# Side-chain changes in a minibinder against an HNH endonuclease

This site on an HNH endonuclease from the Terrabacteria group posed a problem of mixed chemistry. Its largely helical surface set aromatic rings among acidic, basic and neutral polar groups, and a binder had to cover the rings while accommodating their water-loving neighbors.

The target sequence, which may be one domain of the protein: MNNNLDETGRWVQSLIDENNLDAFYFSWSWKKLRKEVMEEHKFECQECKKKGRYKRANLVHHVMHVDKHPRFALSKTYKFQGVEHKNLIPVCKTCHETVCHPERLRWNKREPLTEERW

The starting minibinder, of 86 residues: LEEFEKMLREEVKKLMKEEGIGFKDAFSIALRKVMKILKKEGLSKEEKKEIKKIALNVLKSIAKEMGVEDIDEFIDFIEDMFDYDW

Modelled complex:
């Protein structure tokens, strides 16, 4: 998949600047990538899988939050200290709230979140 | 309604040129932007149906000119956008 990080970053940043980040989450590229990542993980919540449980994923979580790291919005991976890590993680809503965003347990705030919007 | 097609075509071209994004992303973003503008005008049910027809015709026209393949799934995506957001 040809993902130019600089082009993605400029595009997604422009959406953030316009207060229109929803356009990214409803975009064709995101919808297609989300489906691809879900299929690669058999639509299983990865946090539940770590615990030996089966639960269907409802969301794909961005480890590199889109509002702070727009260049990785369409990247399956990111590098940290020379190590490649998964950036897009299928999770269920419960794990997304409790594991992925423990610092923000109340989802009633409508500021930019890493949660996929639909 | 007569300006909708012009606005849509212009915005698609602008996004592809200025943002360097592919046709499908540019079209979907442009369509959502123009639809938001038109929602403020209070369109009738019949006008909404006509807008949907025009949008799909523009999609197919540009895709044919550019030689974009595999648009059936993208057409479904756009139709779903009208069904849920419109």
């Amino acid at each position: 998949m040809n993902n130019n990080l600089d082009e993605t970053g400029r595009w997604v940043q422009s959406l953030i600047d316009e207060n229109n980040l929803d356009a990214f989450y409803f975009s064709w590229s995101w919808k297609k990538l989300r489906k691809e990542v879900m299929e690669e993980h058999k639509f299983e919540c990865q946090e539940c899988k770590k615990k030996g449980r089966y639960k269907r994923a409802n969301l794909v979580h961005h480890v590199m939050h889109v509002d702070k790291h727009p260049r990785f919005a369409l990247s399956k991976t990111y590098k940290f200290q020379g190590v490649e890590h998964k950036n897009l993680i299928p999770v269920c809503k419960t794990c997304h709230e409790t594991v992925c965003h423990p610092e923000r347990l109340r989802w009633n705030k409508r500021e930019p979140l890493t949660e996929e919007r639909w | 309604l007569e300006e909708f097609e012009k606005m849509l075509r212009e915005e698609v071209k602008k996004l592809m040129k200025e943002e360097g994004i592919g046709f499908k992303d540019a079209f979907s973003i442009a369509l959502r932007k123009v639809m938001k503008i038109l929602k403020k005008e209070g369109l009738s049910k019949e006008e909404k149906k006509e807008i949907k027809k025009i949008a799909l015709n523009v999609l197919k026209s540009i895709a044919k000119e550019m030689g974009v393949e595999d648009i059936d799934e993208f057409i479904d995506f756009i139709e779903d956008m009208f069904d849920y957001d419109w």

All structures here were modeled, so every effect on binding is a prediction rather than a measurement. Each step applied one or more changes to the reference, the best design up to that point, and was compared with it.

## Helix 2 and neighboring helix 1

Step 1 made R32->Y + K36->P in binder helix 2. Neither old residue had assignable contacts, because the starting design could not be placed reliably on the target. The pair was predicted to be helpful and became the reference. Y32 lay against target D22, A23 and F26, while P36 found no consistent partner. Removing positive charge, adding a ring or reshaping the helix with proline might each have contributed.

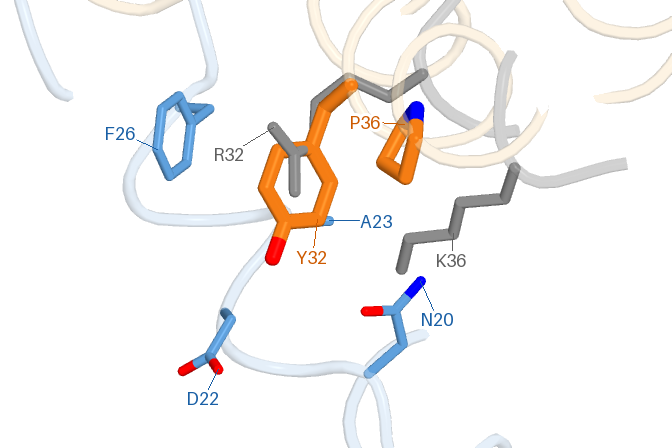
R32->Y + K36->P near target N20, D22, A23 and F26, with old side chains in gray, new ones in orange and target residues in blue. Each close-up shows one of several predicted models, with close polar atoms joined by dashes; some don't hold up in repeat predictions, and the text doesn't count them.

Step 2 combined K14->R + Y32->A. Binder K14, in helix 1, had no lasting contact with the target, and Y32 covered target D22, A23 and F26. The result was a predicted gain, and both changes were kept. R14 formed a salt bridge with target E18, and A32 retained target A23 and F26. The new charge pair, a closer fit around the small alanine, or both could account for the gain.

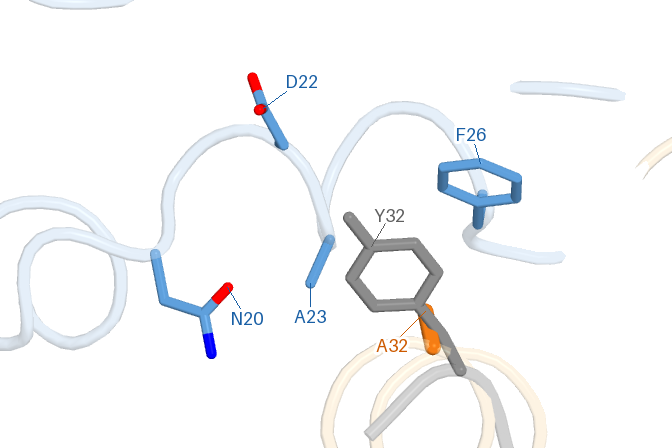
Y32->A beside target N20, D22, A23 and F26.

In step 3, E19->F replaced a helix 1 glutamate that only grazed target W11 and S14. The change was predicted to be harmless but no improvement, and it was not kept. F19 rested against target R10, W11 and S14, and binder K33 reached target L15, while binder D85 lost its salt bridge to target K31. The added packing may have been offset elsewhere.

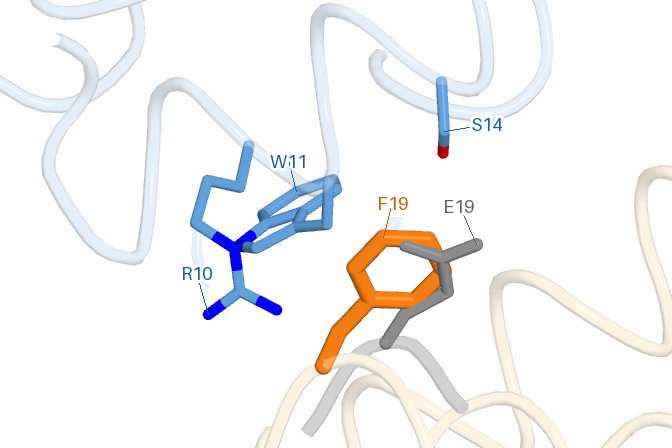
E19->F with target R10, W11 and S14.

## The central face of helix 2

Step 4, A32->S, added a hydroxyl to the side chain lying on target A23 and F26. A large predicted loss followed, so alanine stayed. S32 still met target F26 but no longer A23. A hydroxyl is costly to remove from water unless it finds a hydrogen-bond partner, and this nonpolar patch probably offered none.

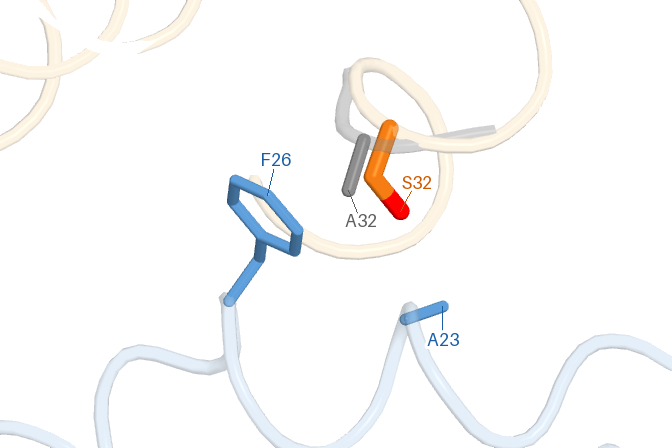
A32->S next to target A23 and F26.

Step 5 introduced K24->E + A32->L, where K24 had leaned on target W28 and A32 on target A23 and F26. Together they were predicted to be very harmful and were discarded. The binder no longer had a dependable placement. Leucine may have been too bulky for the space around alanine, or glutamate a poor substitute for lysine beside a tryptophan ring. Since an earlier design had accommodated Y32, size alone was an uncertain explanation.

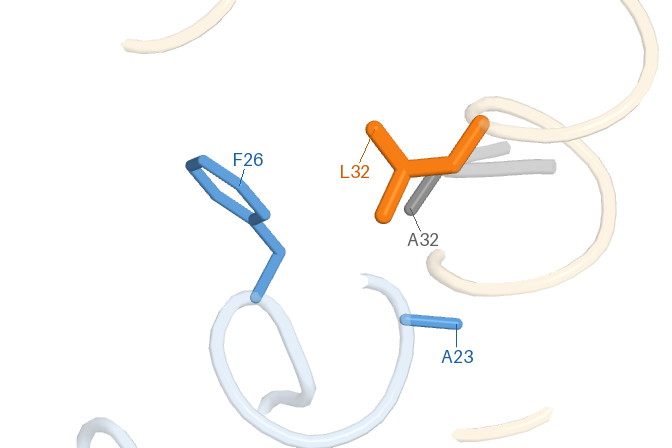
A32->L with target A23 and F26.

Step 6 was I29->Y, at a residue in contact with target W11 and S27. The predicted loss was large, and the reference stood. No trustworthy bound arrangement emerged, leaving no new contacts to examine. The long, rigid tyrosine plausibly could not fit where the more compact isoleucine had sat.

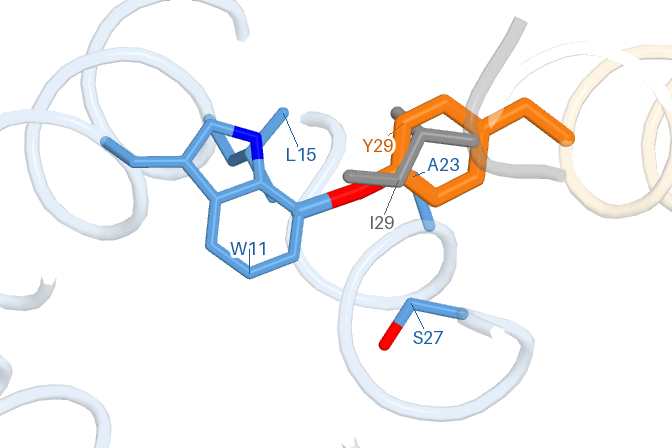
I29->Y among target W11, L15, A23 and S27.

With K33->I, step 7 replaced a lysine that formed a salt bridge with target E18 and lay against target N20. This was predicted to be helpful and was carried forward. I33 kept the N20 contact without the salt bridge, binder I29 gained target L15, and binder E19 now sat close to the like-charged target E18. A shorter nonpolar side chain may have let helix 2 settle more snugly, outweighing the lost charge pair.

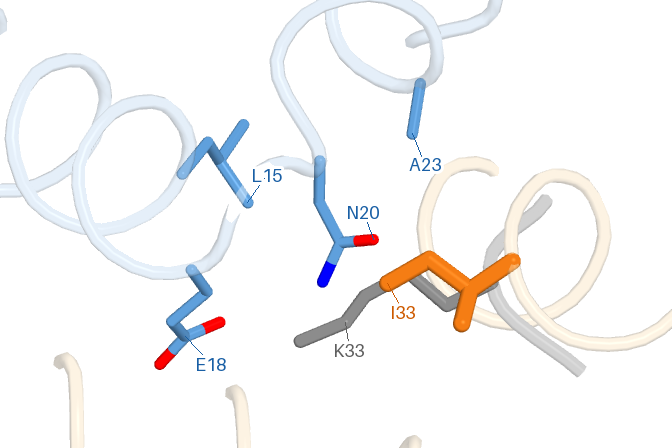
K33->I near target L15, E18, N20 and A23.

Step 8 made I33->Y at that same contact with target N20. It produced a large predicted loss and was dropped. Y33 hydrogen-bonded to N20, but in binder helix 4, M81 and D85 both left target F26, and D85 lost its salt bridge to target K31. Making room for the ring apparently shifted the binder, at a cost the new hydrogen bond did not repay.

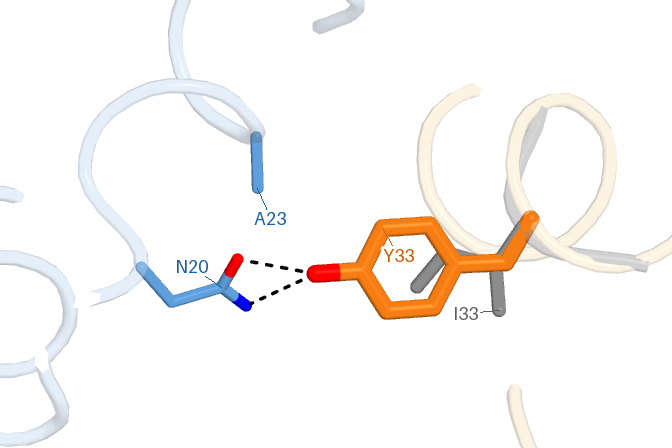
I33->Y beside target N20 and A23, with the old binder laid onto the new pose.

## The flanking helices, 4 and 1

In step 9, F77->A changed a helix 4 phenylalanine that rested on target W28 and K31. The change was predicted to be very harmful, and F77 was retained. A77 touched only W28. The hydrogen bond from binder S28 to the backbone of target W28 disappeared, as did the packing of binder M81 and D85 against target F26. The ring therefore seemed both to cover target surface and to hold nearby contacts in register.

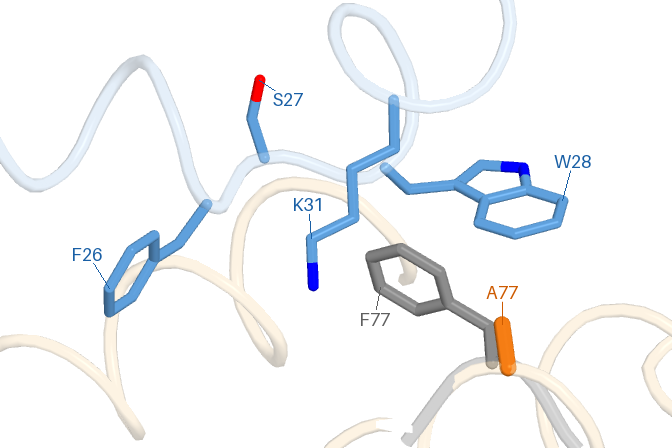
F77->A with target F26, S27, W28 and K31.

Step 10 applied E19->F to a reference that now contained I33. Here E19 hydrogen-bonded to target S14 and lay near the negative charge of target E18. This time the change gave a predicted gain and entered the reference. F19 lay against both S14 and E18, probably replacing charge repulsion with useful packing. That repulsion had appeared only after K33->I, which may explain why the identical change made no difference in step 3.

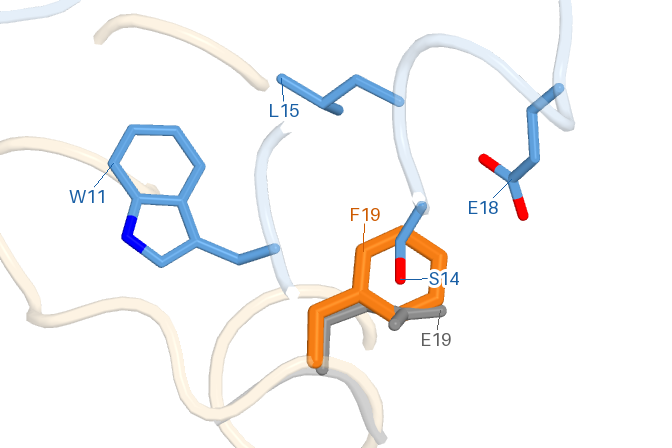
E19->F with target W11, S14, L15 and E18.

## Around target W11 and N20

Step 11 paired I21->V + P36->R. Binder I21, in a loop, touched target W11, whereas P36 had no regular partner. The pair was predicted to be neutral and was not adopted. V21 still met W11, as binder F19 now did too. R36 hydrogen-bonded to target N20 and the backbone of target N19, and formed a salt bridge with target D22. However, binder I29 lost target A23, and binder D85 lost target F26 and K31, so the new polar contacts may merely have compensated.

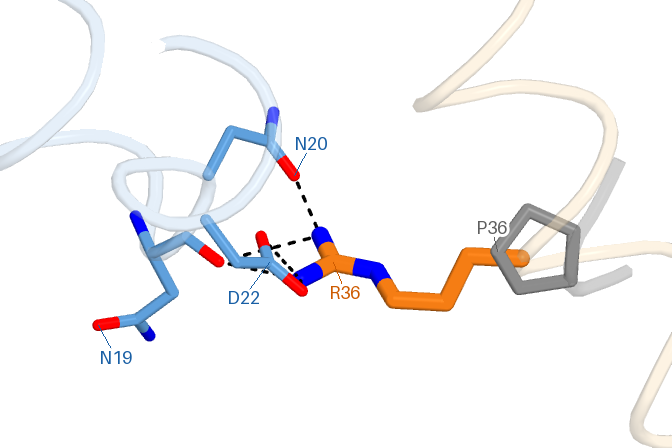
P36->R near target N19, N20 and D22.

Step 12, I29->S, altered a residue by then nestled among target W11, L15, A23 and S27. It was predicted to be harmful, and isoleucine remained. S29 kept only W11. Binder D25 also came against W11, and binder F19 moved from target E18 to target R10 and W11. Serine was probably too small and polar to fill this largely nonpolar hollow.

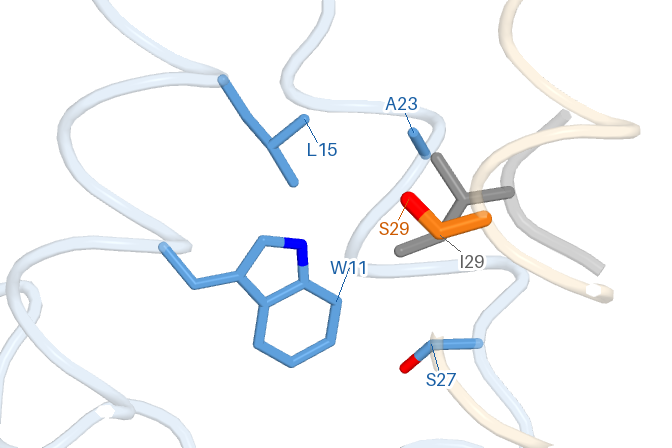
I29->S among target W11, L15, A23 and S27.

Step 13 made L15->Q in binder helix 1, at a leucine that just brushed the target's own L15. The outcome was a predicted loss, and the change was set aside. Q15 made only glancing contact with target W11 and L15. Binder F19 traded target E18 for W11, the binder's E18 approached the target's E18, and binder D85 left target F26 and K31, although binder F77 gained target S27. The leucine may have helped to position the binder's helices, a role that needs little direct contact.

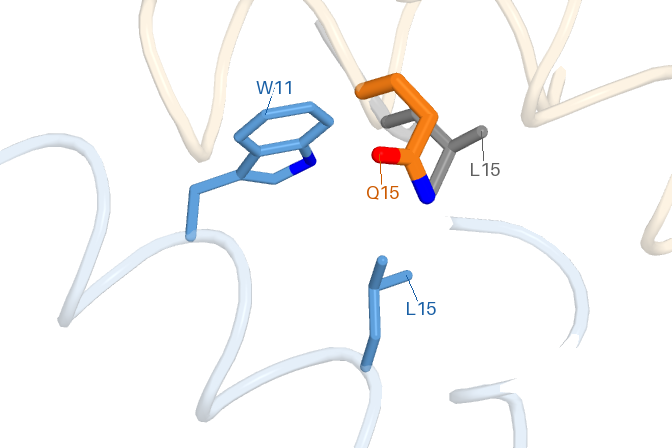
Binder L15->Q with target W11 and L15.

## Across target W11, F26 and W28

Step 14 combined I33->R + F77->L. I33 had contacted target N20, and F77 target W28 and K31. The predicted loss was large, and neither change was kept. R33 formed a salt bridge with target E18, and L77 still reached W28 and K31. Yet binder S28 lost its hydrogen bond to the target backbone, binder A32 lost target A23, and binder D85 lost target F26. Either change could have been responsible, since earlier steps had disfavored both a long cation at 33 and removal of the ring at 77.

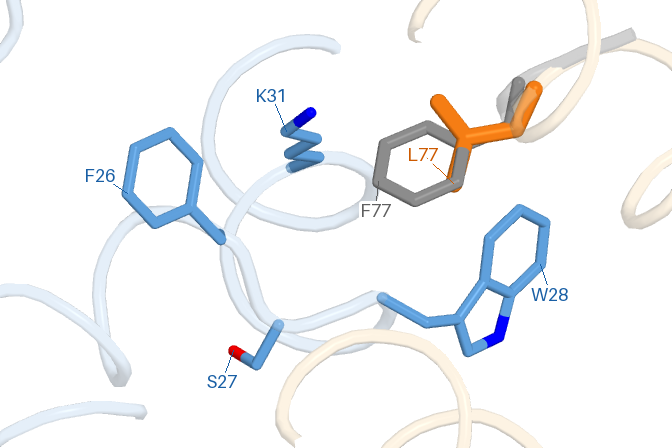
F77->L with target F26, S27, W28 and K31.

Step 15 shortened two isoleucines through I21->V + I29->V. Both had touched target W11, and I29 also met target L15, A23 and S27. The pair was predicted to be harmless, without a gain, and the reference was unchanged. The valines kept all those partners except A23. Binder E73 formed a salt bridge with target K32, binder Y84 reached target F26, and binder F19 shifted from target E18 to W11, while binder D85 lost target F26 and K31. Valine likely preserved enough of the branched, nonpolar shape that serine had lacked.

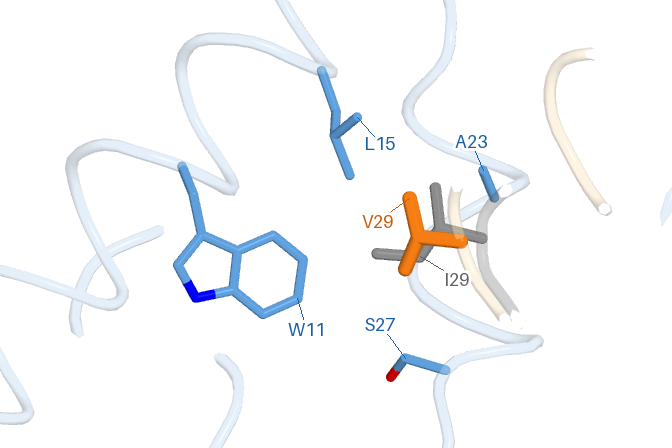
I29->V among target W11, L15, A23 and S27.

In step 16, M81->I + D85->Q changed two helix 4 residues lying on target F26, with D85 also paired to target K31. Neither a gain nor a loss was predicted, and the changes were not retained. I81 only skimmed F26, while Q85 stayed against it without the salt bridge. That bridge thus appeared dispensable, and its disappearance was unlikely by itself to explain the earlier losses.

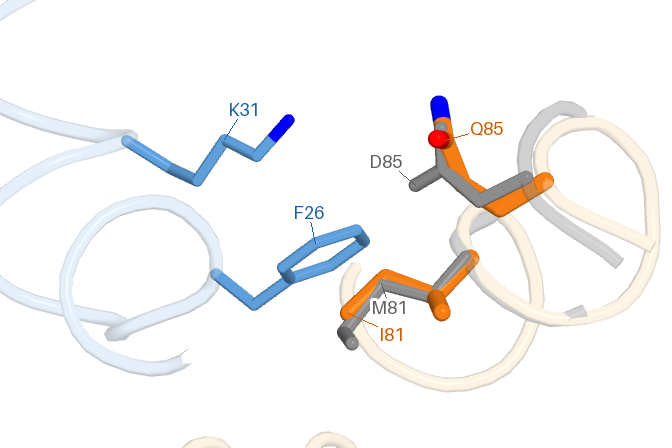
M81->I + D85->Q beside target F26 and K31.

Step 17 made F19->I + M81->R, where F19 had lain on target S14 and E18, and M81 on target F26. Predicted binding was about the same, so the reference stayed. I19 met target W11 and S14. R81 lay along F26 and hydrogen-bonded to its backbone, while binder D85 lost target F26 and K31. Both positions seemed tolerant, though opposing effects could have canceled.

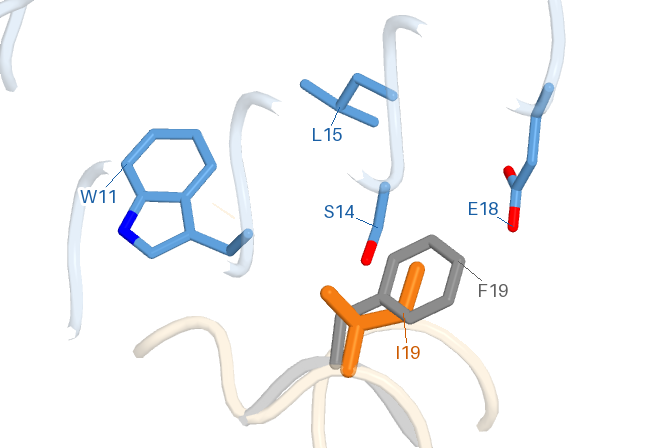
F19->I with target W11, S14, L15 and E18.

## The whole interface

The best design overall was the reference established in step 10. It carried K14->R + E19->F + R32->A + K33->I + K36->P, had a confidently modeled interface, and represented a large predicted gain over the start.

Its sequence: LEEFEKMLREEVKRLMKEFGIGFKDAFSIALAIVMPILKKEGLSKEEKKEIKKIALNVLKSIAKEMGVEDIDEFIDFIEDMFDYDW

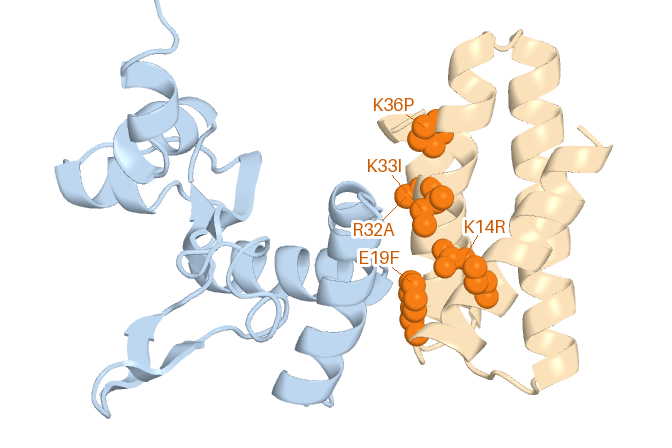
The final complex, with the target in pale blue, the binder in pale orange and side chains that differ from the start as orange spheres.

The predictions favored a binder whose helix 2 presented compact nonpolar side chains. Position 29 suited isoleucine, or possibly valine, against target W11, L15 and S27. Position 32 suited alanine against target A23 and F26, and position 33 isoleucine against target N20. Binder D25 and S28 added hydrogen bonds to the backbone of target W28, and D25 also to target S29, although neither was varied.

On one flank, the predictions favored phenylalanine at binder position 77, which joined binder K24, E73 and F74 around target W28. On the other, they favored a nonpolar residue at 19 once I33 was present, along with leucine at 15. Binder R14 paired with target E18, but its benefit, like that of binder P36, was never isolated. Binder positions 21, 36, 81 and 85 appeared more permissive.

The models argued against serine at binder positions 29 and 32, tyrosine at 29 and 33, alanine at 77, and an acidic side chain close to target E18. Added salt bridges and hydrogen bonds brought no predicted gain when the packing across the center of the site was disturbed.